# Shaping an antibody around a leucine-lined helix

A leucine on a helix of the target, a C_GCAxxG_C_C family protein from Desulfuromonadales, sits among the heavy-chain loops of an antibody Fv. The structures and binding effects here are computed best guesses, not measurements.

Target: MPTKKALSAYRSGKQNCAQSLYSGFQELLQLPGEIIESARKLGGGKAEEGRCGALHAALDLSQREETKEQLRSSFERRAGSQQCREIRNRKLLNCTECVELAAQVLSRNEHSHDEEE

Starting Fv: VH: DVQLQESGPSLVKPSQTLSLTCSVTGDSITSGYWSWIRKFPGNRLEYMGYVSSDGKTAYNPSLKSRISITRDTSKNQYYLDLNSVTTEDTATYYCANRKLDYWGQGTLVTVSA VL: DIVLTQSPATLSVTPGNSVSLSCRASQSSIKYEHWYQQKSHESPRLLIKAGKPSSSGIPSRFSGSGSGTDFTLSINSVETEDFGMYFCQQFNLNLVTFGGGTKLEIK

HC and LC mark the antibody's heavy and light chains, each numbered sequentially, and other residues belong to the target. That leucine is target L28. Each design is compared with the incumbent, the best so far.

## Around target L28 and L29

If the binder takes on HC G32->D/HC S53->G/LC L93->N, its engagement will likely be severely impaired. No reliable pose emerges. LC L93 had nestled against target F25, L29, L106 and E110, and polar asparagine probably suits that mostly greasy patch poorly, though the HC swaps may contribute.

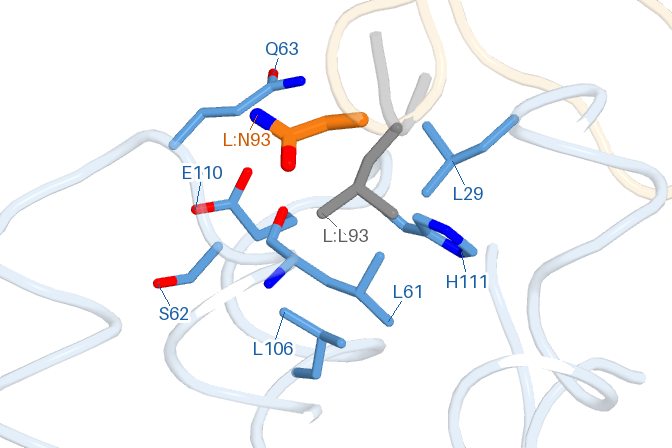
LC L93->N on the incumbent's pose near target L29, L106 and E110, with the old side chain gray, the new orange and the target blue. Here and below, any dashes link polar atoms that lie close in one sampled model; a bond that most other predictions lack is treated as absent in the text.

Predicted engagement by the HC Y33->R/LC Y32->D/LC N94->E variant drops sharply, leaving no dependable pose. HC Y33 had covered target E27 and L28, LC Y32 lay on P32 and I35, and LC N94 met H111. Replacing both rings with charges plausibly sacrifices nonpolar packing.

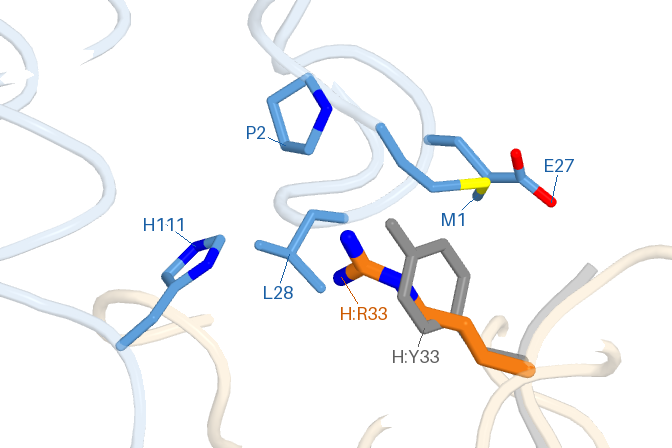
HC Y33->R on the incumbent's pose near target E27 and L28.

Applied to this binder, HC Y50->R/HC R98->K/LC Y32->W is predicted to be detrimental. LC W32 still covers target P32 and I35, but HC R50 only grazes L28. HC K98 trades packing and a backbone hydrogen bond at L28 for a salt bridge to E27, apparently a poor exchange.

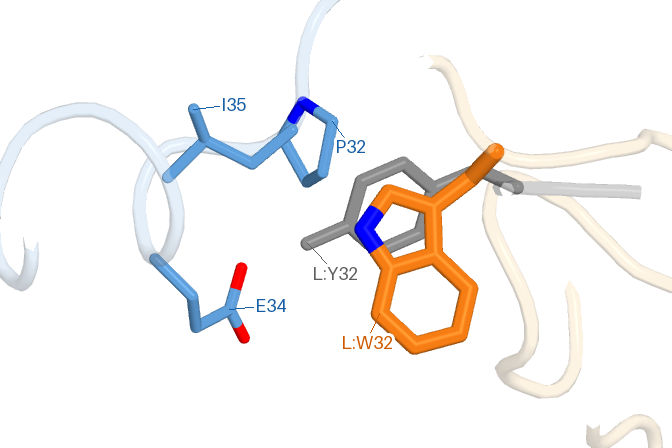
LC Y32->W beside target P32, E34 and I35.

Expected effect on affinity of HC S53->M/HC R98->E/LC Y32->K: strongly detrimental. The complex has no credible pose. Glutamate cannot donate HC R98's hydrogen bond to the target L28 backbone and may repel E27, while LC K32 brings charge to a nonpolar spot.

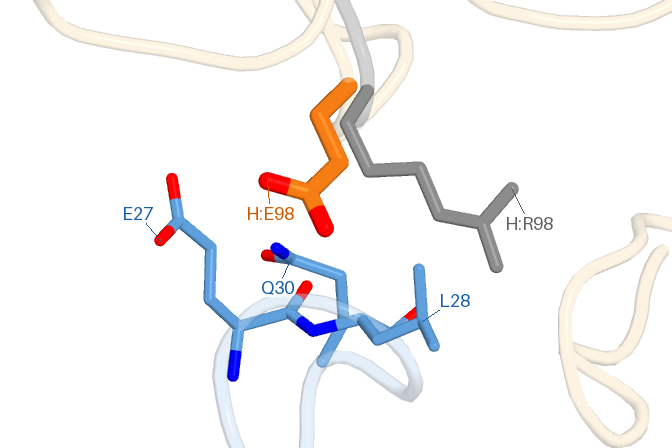
HC R98->E on the incumbent's pose near target E27, L28 and Q30.

## The target's termini and the CDR-H1 tyrosine

With HC K56->S/HC T57->A/LC N94->D, engagement will likely be preserved. Contacts with target E116 from HC 56 and H111 from LC 94 disappear, suggesting that neither carries much weight. HC 57 has no steady contact either way. The incumbent stays.

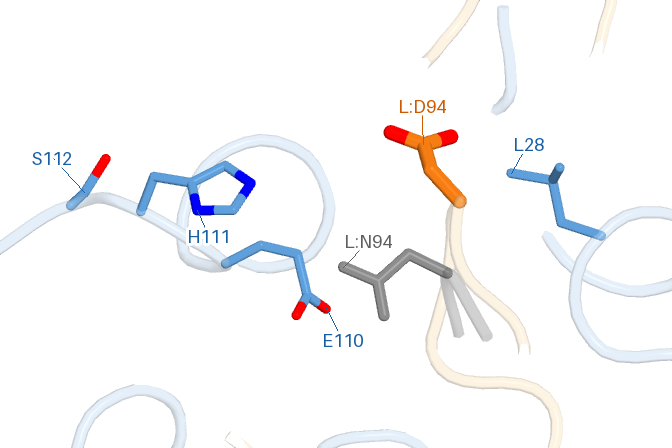
LC N94->D near target L28, E110 and H111.

Modelled engagement by the HC Y33->Q/LC Q27->L variant wanes. HC Q33 hydrogen-bonds to target E27, but the ring's packing is gone, and HC Y50 and HC R98 stop packing against L28 too. LC 27 remains peripheral, so uncovering the leucine seems the likelier cause.

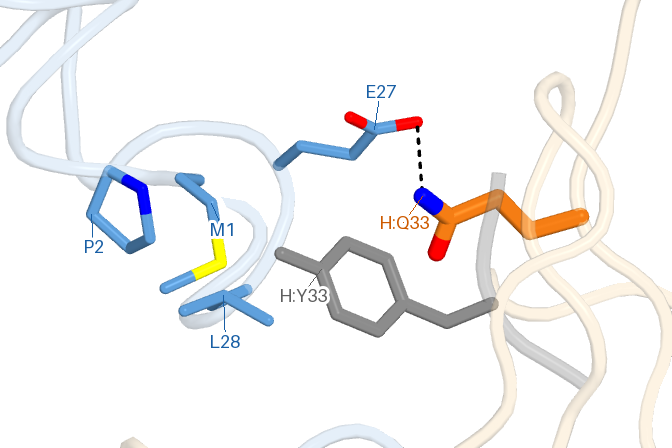
HC Y33->Q beside target E27 and L28.

HC D54->Y/LC N92->D is predicted to be very harmful to binding, and no trustworthy pose remains. The original residues rested on target M1 and Q63, respectively. Those modest contacts do not explain so large a loss.

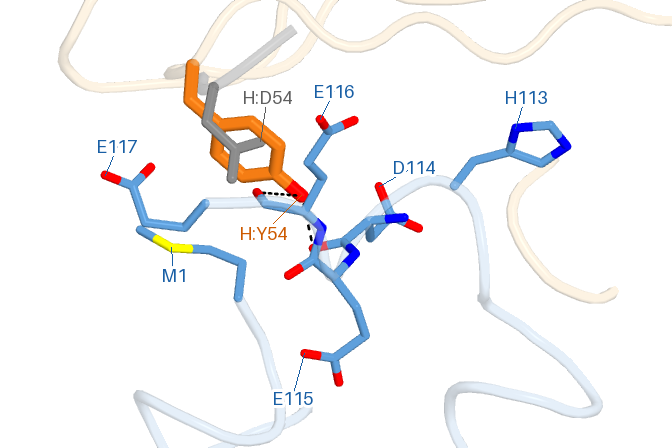
HC D54->Y near target M1 and the H113 to E117 tail.

## Light-chain loops at target P32, Q30 and Q63

Effect on affinity of LC Y32->F/LC E33->F/LC N92->M: none expected. LC F32 retains target P32 and I35 and adds L31, so the tyrosine hydroxyl looks dispensable. LC 33 makes no steady contact. LC M92 only brushes Q63, which gains a hydrogen bond to the LC L93 backbone.

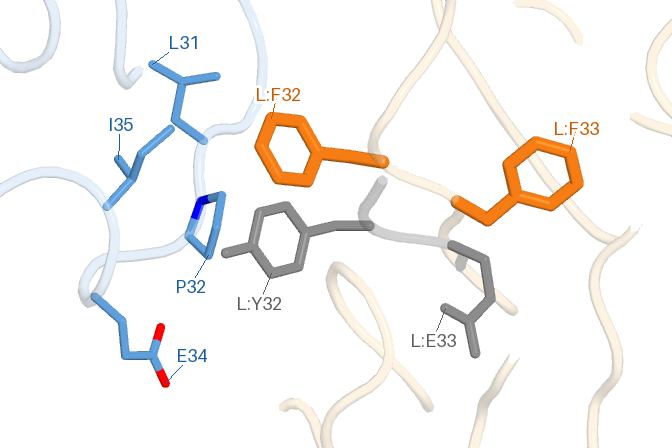
LC Y32->F/LC E33->F near target L31, P32 and I35.

If the binder takes on LC F91->S/LC N92->S/LC L93->I, engagement will likely be enhanced, making this the new incumbent. LC S91 keeps the packing on target L29 and Q30, adding a hydrogen bond to Q30 and one from its backbone to Q63. LC I93 preserves the greasy contacts, while LC S92 touches only lightly. HC Y33, HC R98 and HC K99 gain contacts with E27, though HC K99 leaves Q30. Smaller side chains may let the interface settle, but no single swap earns the credit.

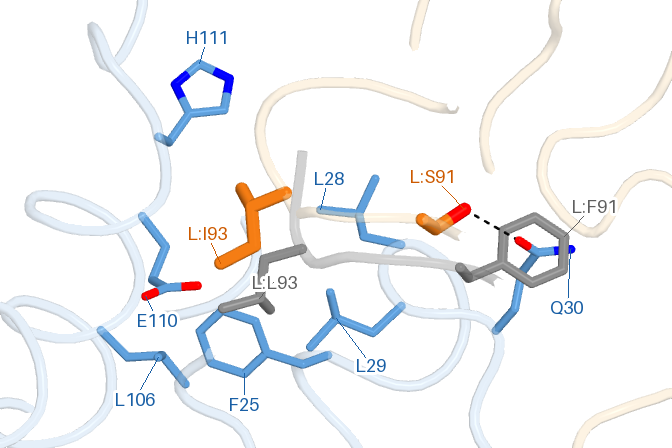
LC L93->I/LC F91->S among target F25, L29, Q30 and L106.

## The rim and the hydrophobic patch

Predicted engagement by the HC D54->E/LC N94->Q variant persists unchanged. The longer HC E54 reaches the target M1 backbone and forms a salt bridge with K4. LC Q94 keeps a backbone hydrogen bond at E110 but loses the one at H111. Neither swap is kept.

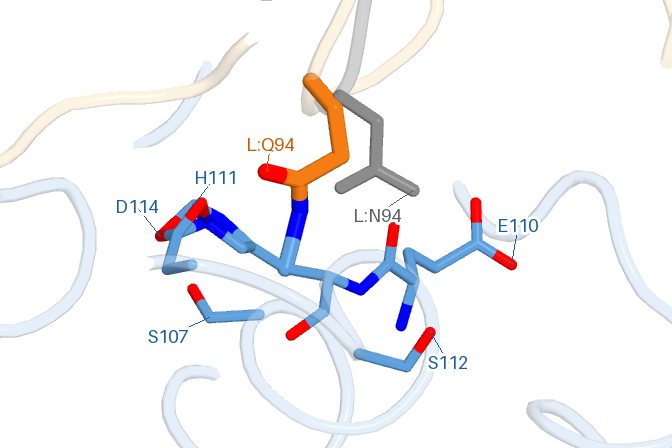
LC N94->Q beside target E110 and H111.

Applied to the incumbent, HC Y33->F/LC S29->G/LC I93->V is predicted to be highly detrimental, with no convincing pose. Each swap trims something: the hydroxyl of a ring lying on target M1, E27 and L28, a serine bonded to the Q63 backbone, and a carbon from the residue covering F25 and L106. The small losses may add up.

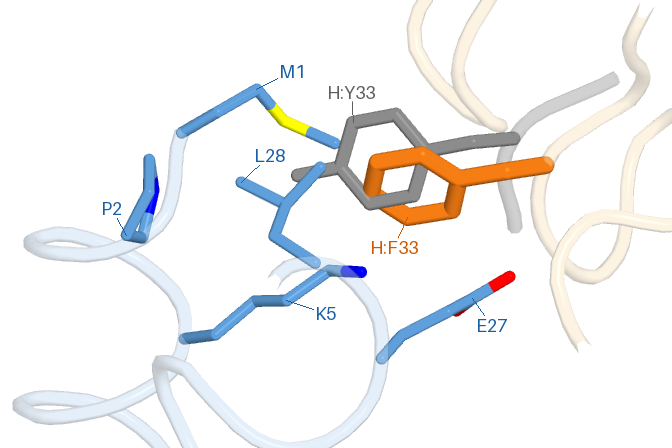
HC Y33->F on the incumbent's pose near target M1, E27 and L28.

Expected effect on affinity of HC S52->K/HC D54->Q: detrimental. A faint contact with target M1 merely passes from HC 54 to HC 52, which explains little. A more positive loop may sit badly near target K4 and K5.

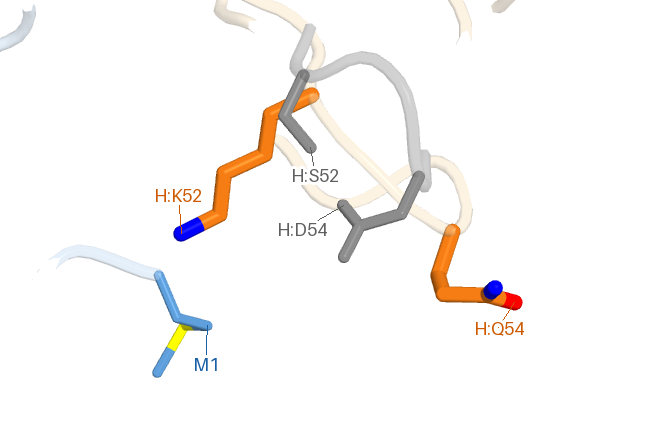
HC S52->K/HC D54->Q beside target M1.

With HC G32->Y/LC H34->Q/LC I93->R, engagement will likely be greatly impaired. No pose can be trusted. Arginine brings charge to the patch around target F25 and L106, HC Y32 may crowd E27, and the LC H34 ring leaves Q30. Any of these could be responsible.

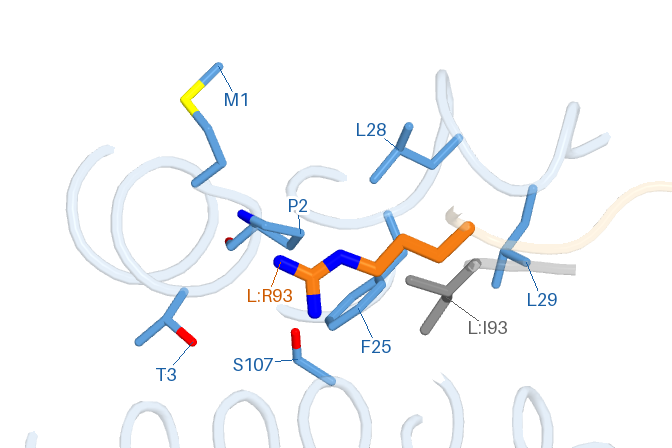
LC I93->R on the incumbent's pose near target F25, L28 and L29.

## From the D60 side to M1 and H111

Modelled engagement by the LC K31->R/LC S91->F/LC S92->M variant holds steady. LC 91 loses its hydrogen bonds, LC 31 its salt bridge to target D60, and the HC its recent gains at E27. However, LC R31 reaches L29, Q63 and the L61 backbone, and LC M92 meets H111, which perhaps compensates. The incumbent stands.

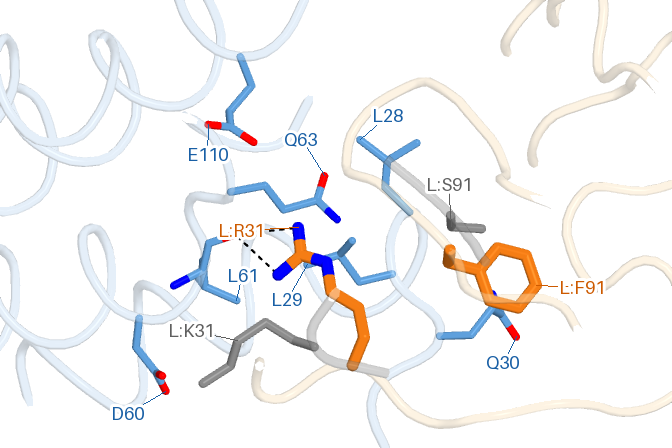
LC S91->F/LC K31->R near target L29, Q30, D60 and Q63.

HC S53->D/LC G51->N is predicted to be neutral for binding. HC D53 gains a salt bridge to target K5 and a hydrogen bond to the M1 backbone, while LC 51 stays out of contact. Water may compete for such rim interactions. Both swaps are dropped.

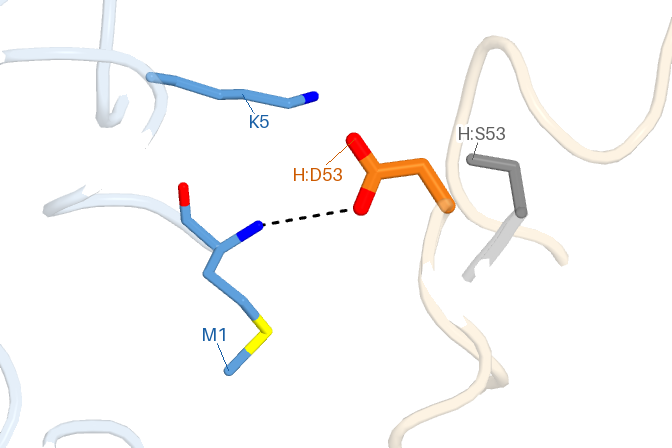
HC S53->D beside target M1 and K5.

Expected effect on affinity of LC K31->F/LC S91->D: severely detrimental. No reliable pose is found. Phenylalanine cannot pair with target D60, and aspartate puts a charge against L29. Since LC 91 accommodates both serine and phenylalanine, charge is a likelier problem there than size.

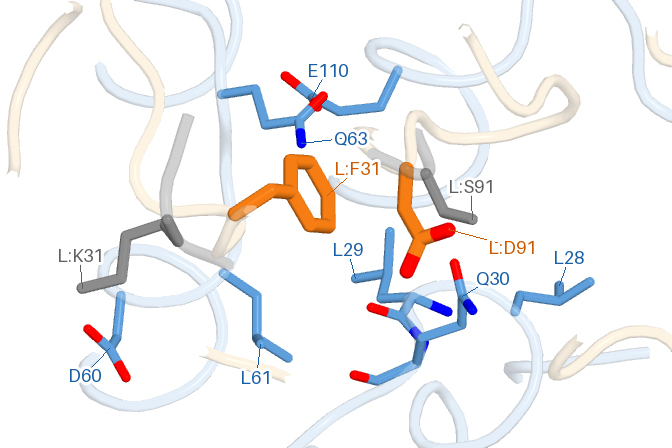
LC S91->D/LC K31->F on the incumbent's pose near target L29, Q30 and D60.

If the binder takes on LC E33->V/LC N94->Q, engagement will likely be enhanced, and both swaps are kept. LC Q94 still rests on target H111 but loses asparagine's hydrogen bonds to the target backbone. LC K31 trades packing on D60 for a bond to its backbone, and LC S92 bonds to Q63. LC V33 makes no steady contact, so any effect it has is presumably indirect. LC N94->Q appeared in a neutral design earlier, but with a different partner, so the credit is unresolved.

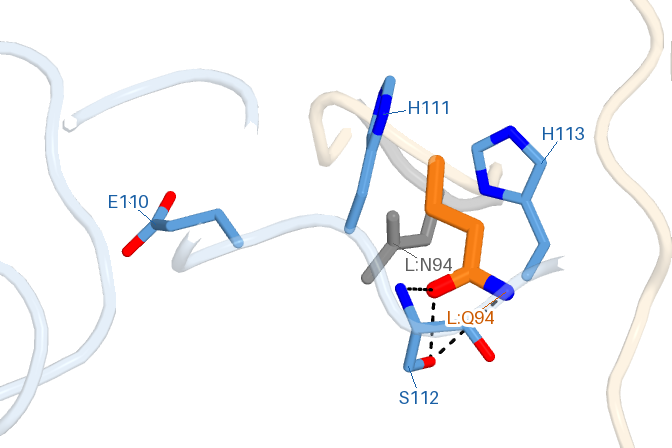
LC N94->Q near target E110, H111 and S112.

## What this target wants

The best design carries LC E33->V/LC F91->S/LC N92->S/LC L93->I/LC N94->Q and is predicted, with a confidently modelled interface, to bind far better than the start.

Final Fv: VH: DVQLQESGPSLVKPSQTLSLTCSVTGDSITSGYWSWIRKFPGNRLEYMGYVSSDGKTAYNPSLKSRISITRDTSKNQYYLDLNSVTTEDTATYYCANRKLDYWGQGTLVTVSA VL: DIVLTQSPATLSVTPGNSVSLSCRASQSSIKYVHWYQQKSHESPRLLIKAGKPSSSGIPSRFSGSGSGTDFTLSINSVETEDFGMYFCQQSSIQLVTFGGGTKLEIK

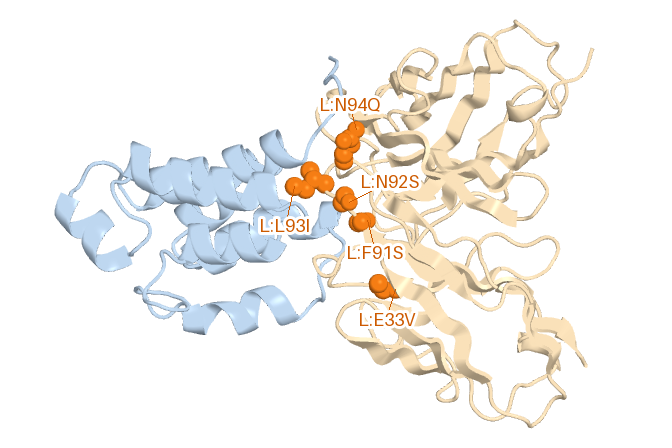
The final complex, with the target pale blue, the binder pale orange and the changed side chains as orange spheres.

Because swaps came in groups, the preferences at each position are inferred. The predictions favor keeping target L28 enclosed by HC Y33, HC Y50 and HC R98, with the arginine bonded to its backbone. They favor leucine or isoleucine at LC 93 against target F25, L29 and L106, and an aromatic ring at LC 32 over P32.

Nearby, they favor serines at LC 91 and LC 92 for bonding to target Q30 and Q63, although bulkier uncharged residues can work. LC 31 appears to suit lysine or arginine near D60.

Extra salt bridges to target K4 or K5 bring no predicted gain. The swaps to avoid are those that uncover L28 or put charge at HC 33, LC 32, LC 91 or LC 93.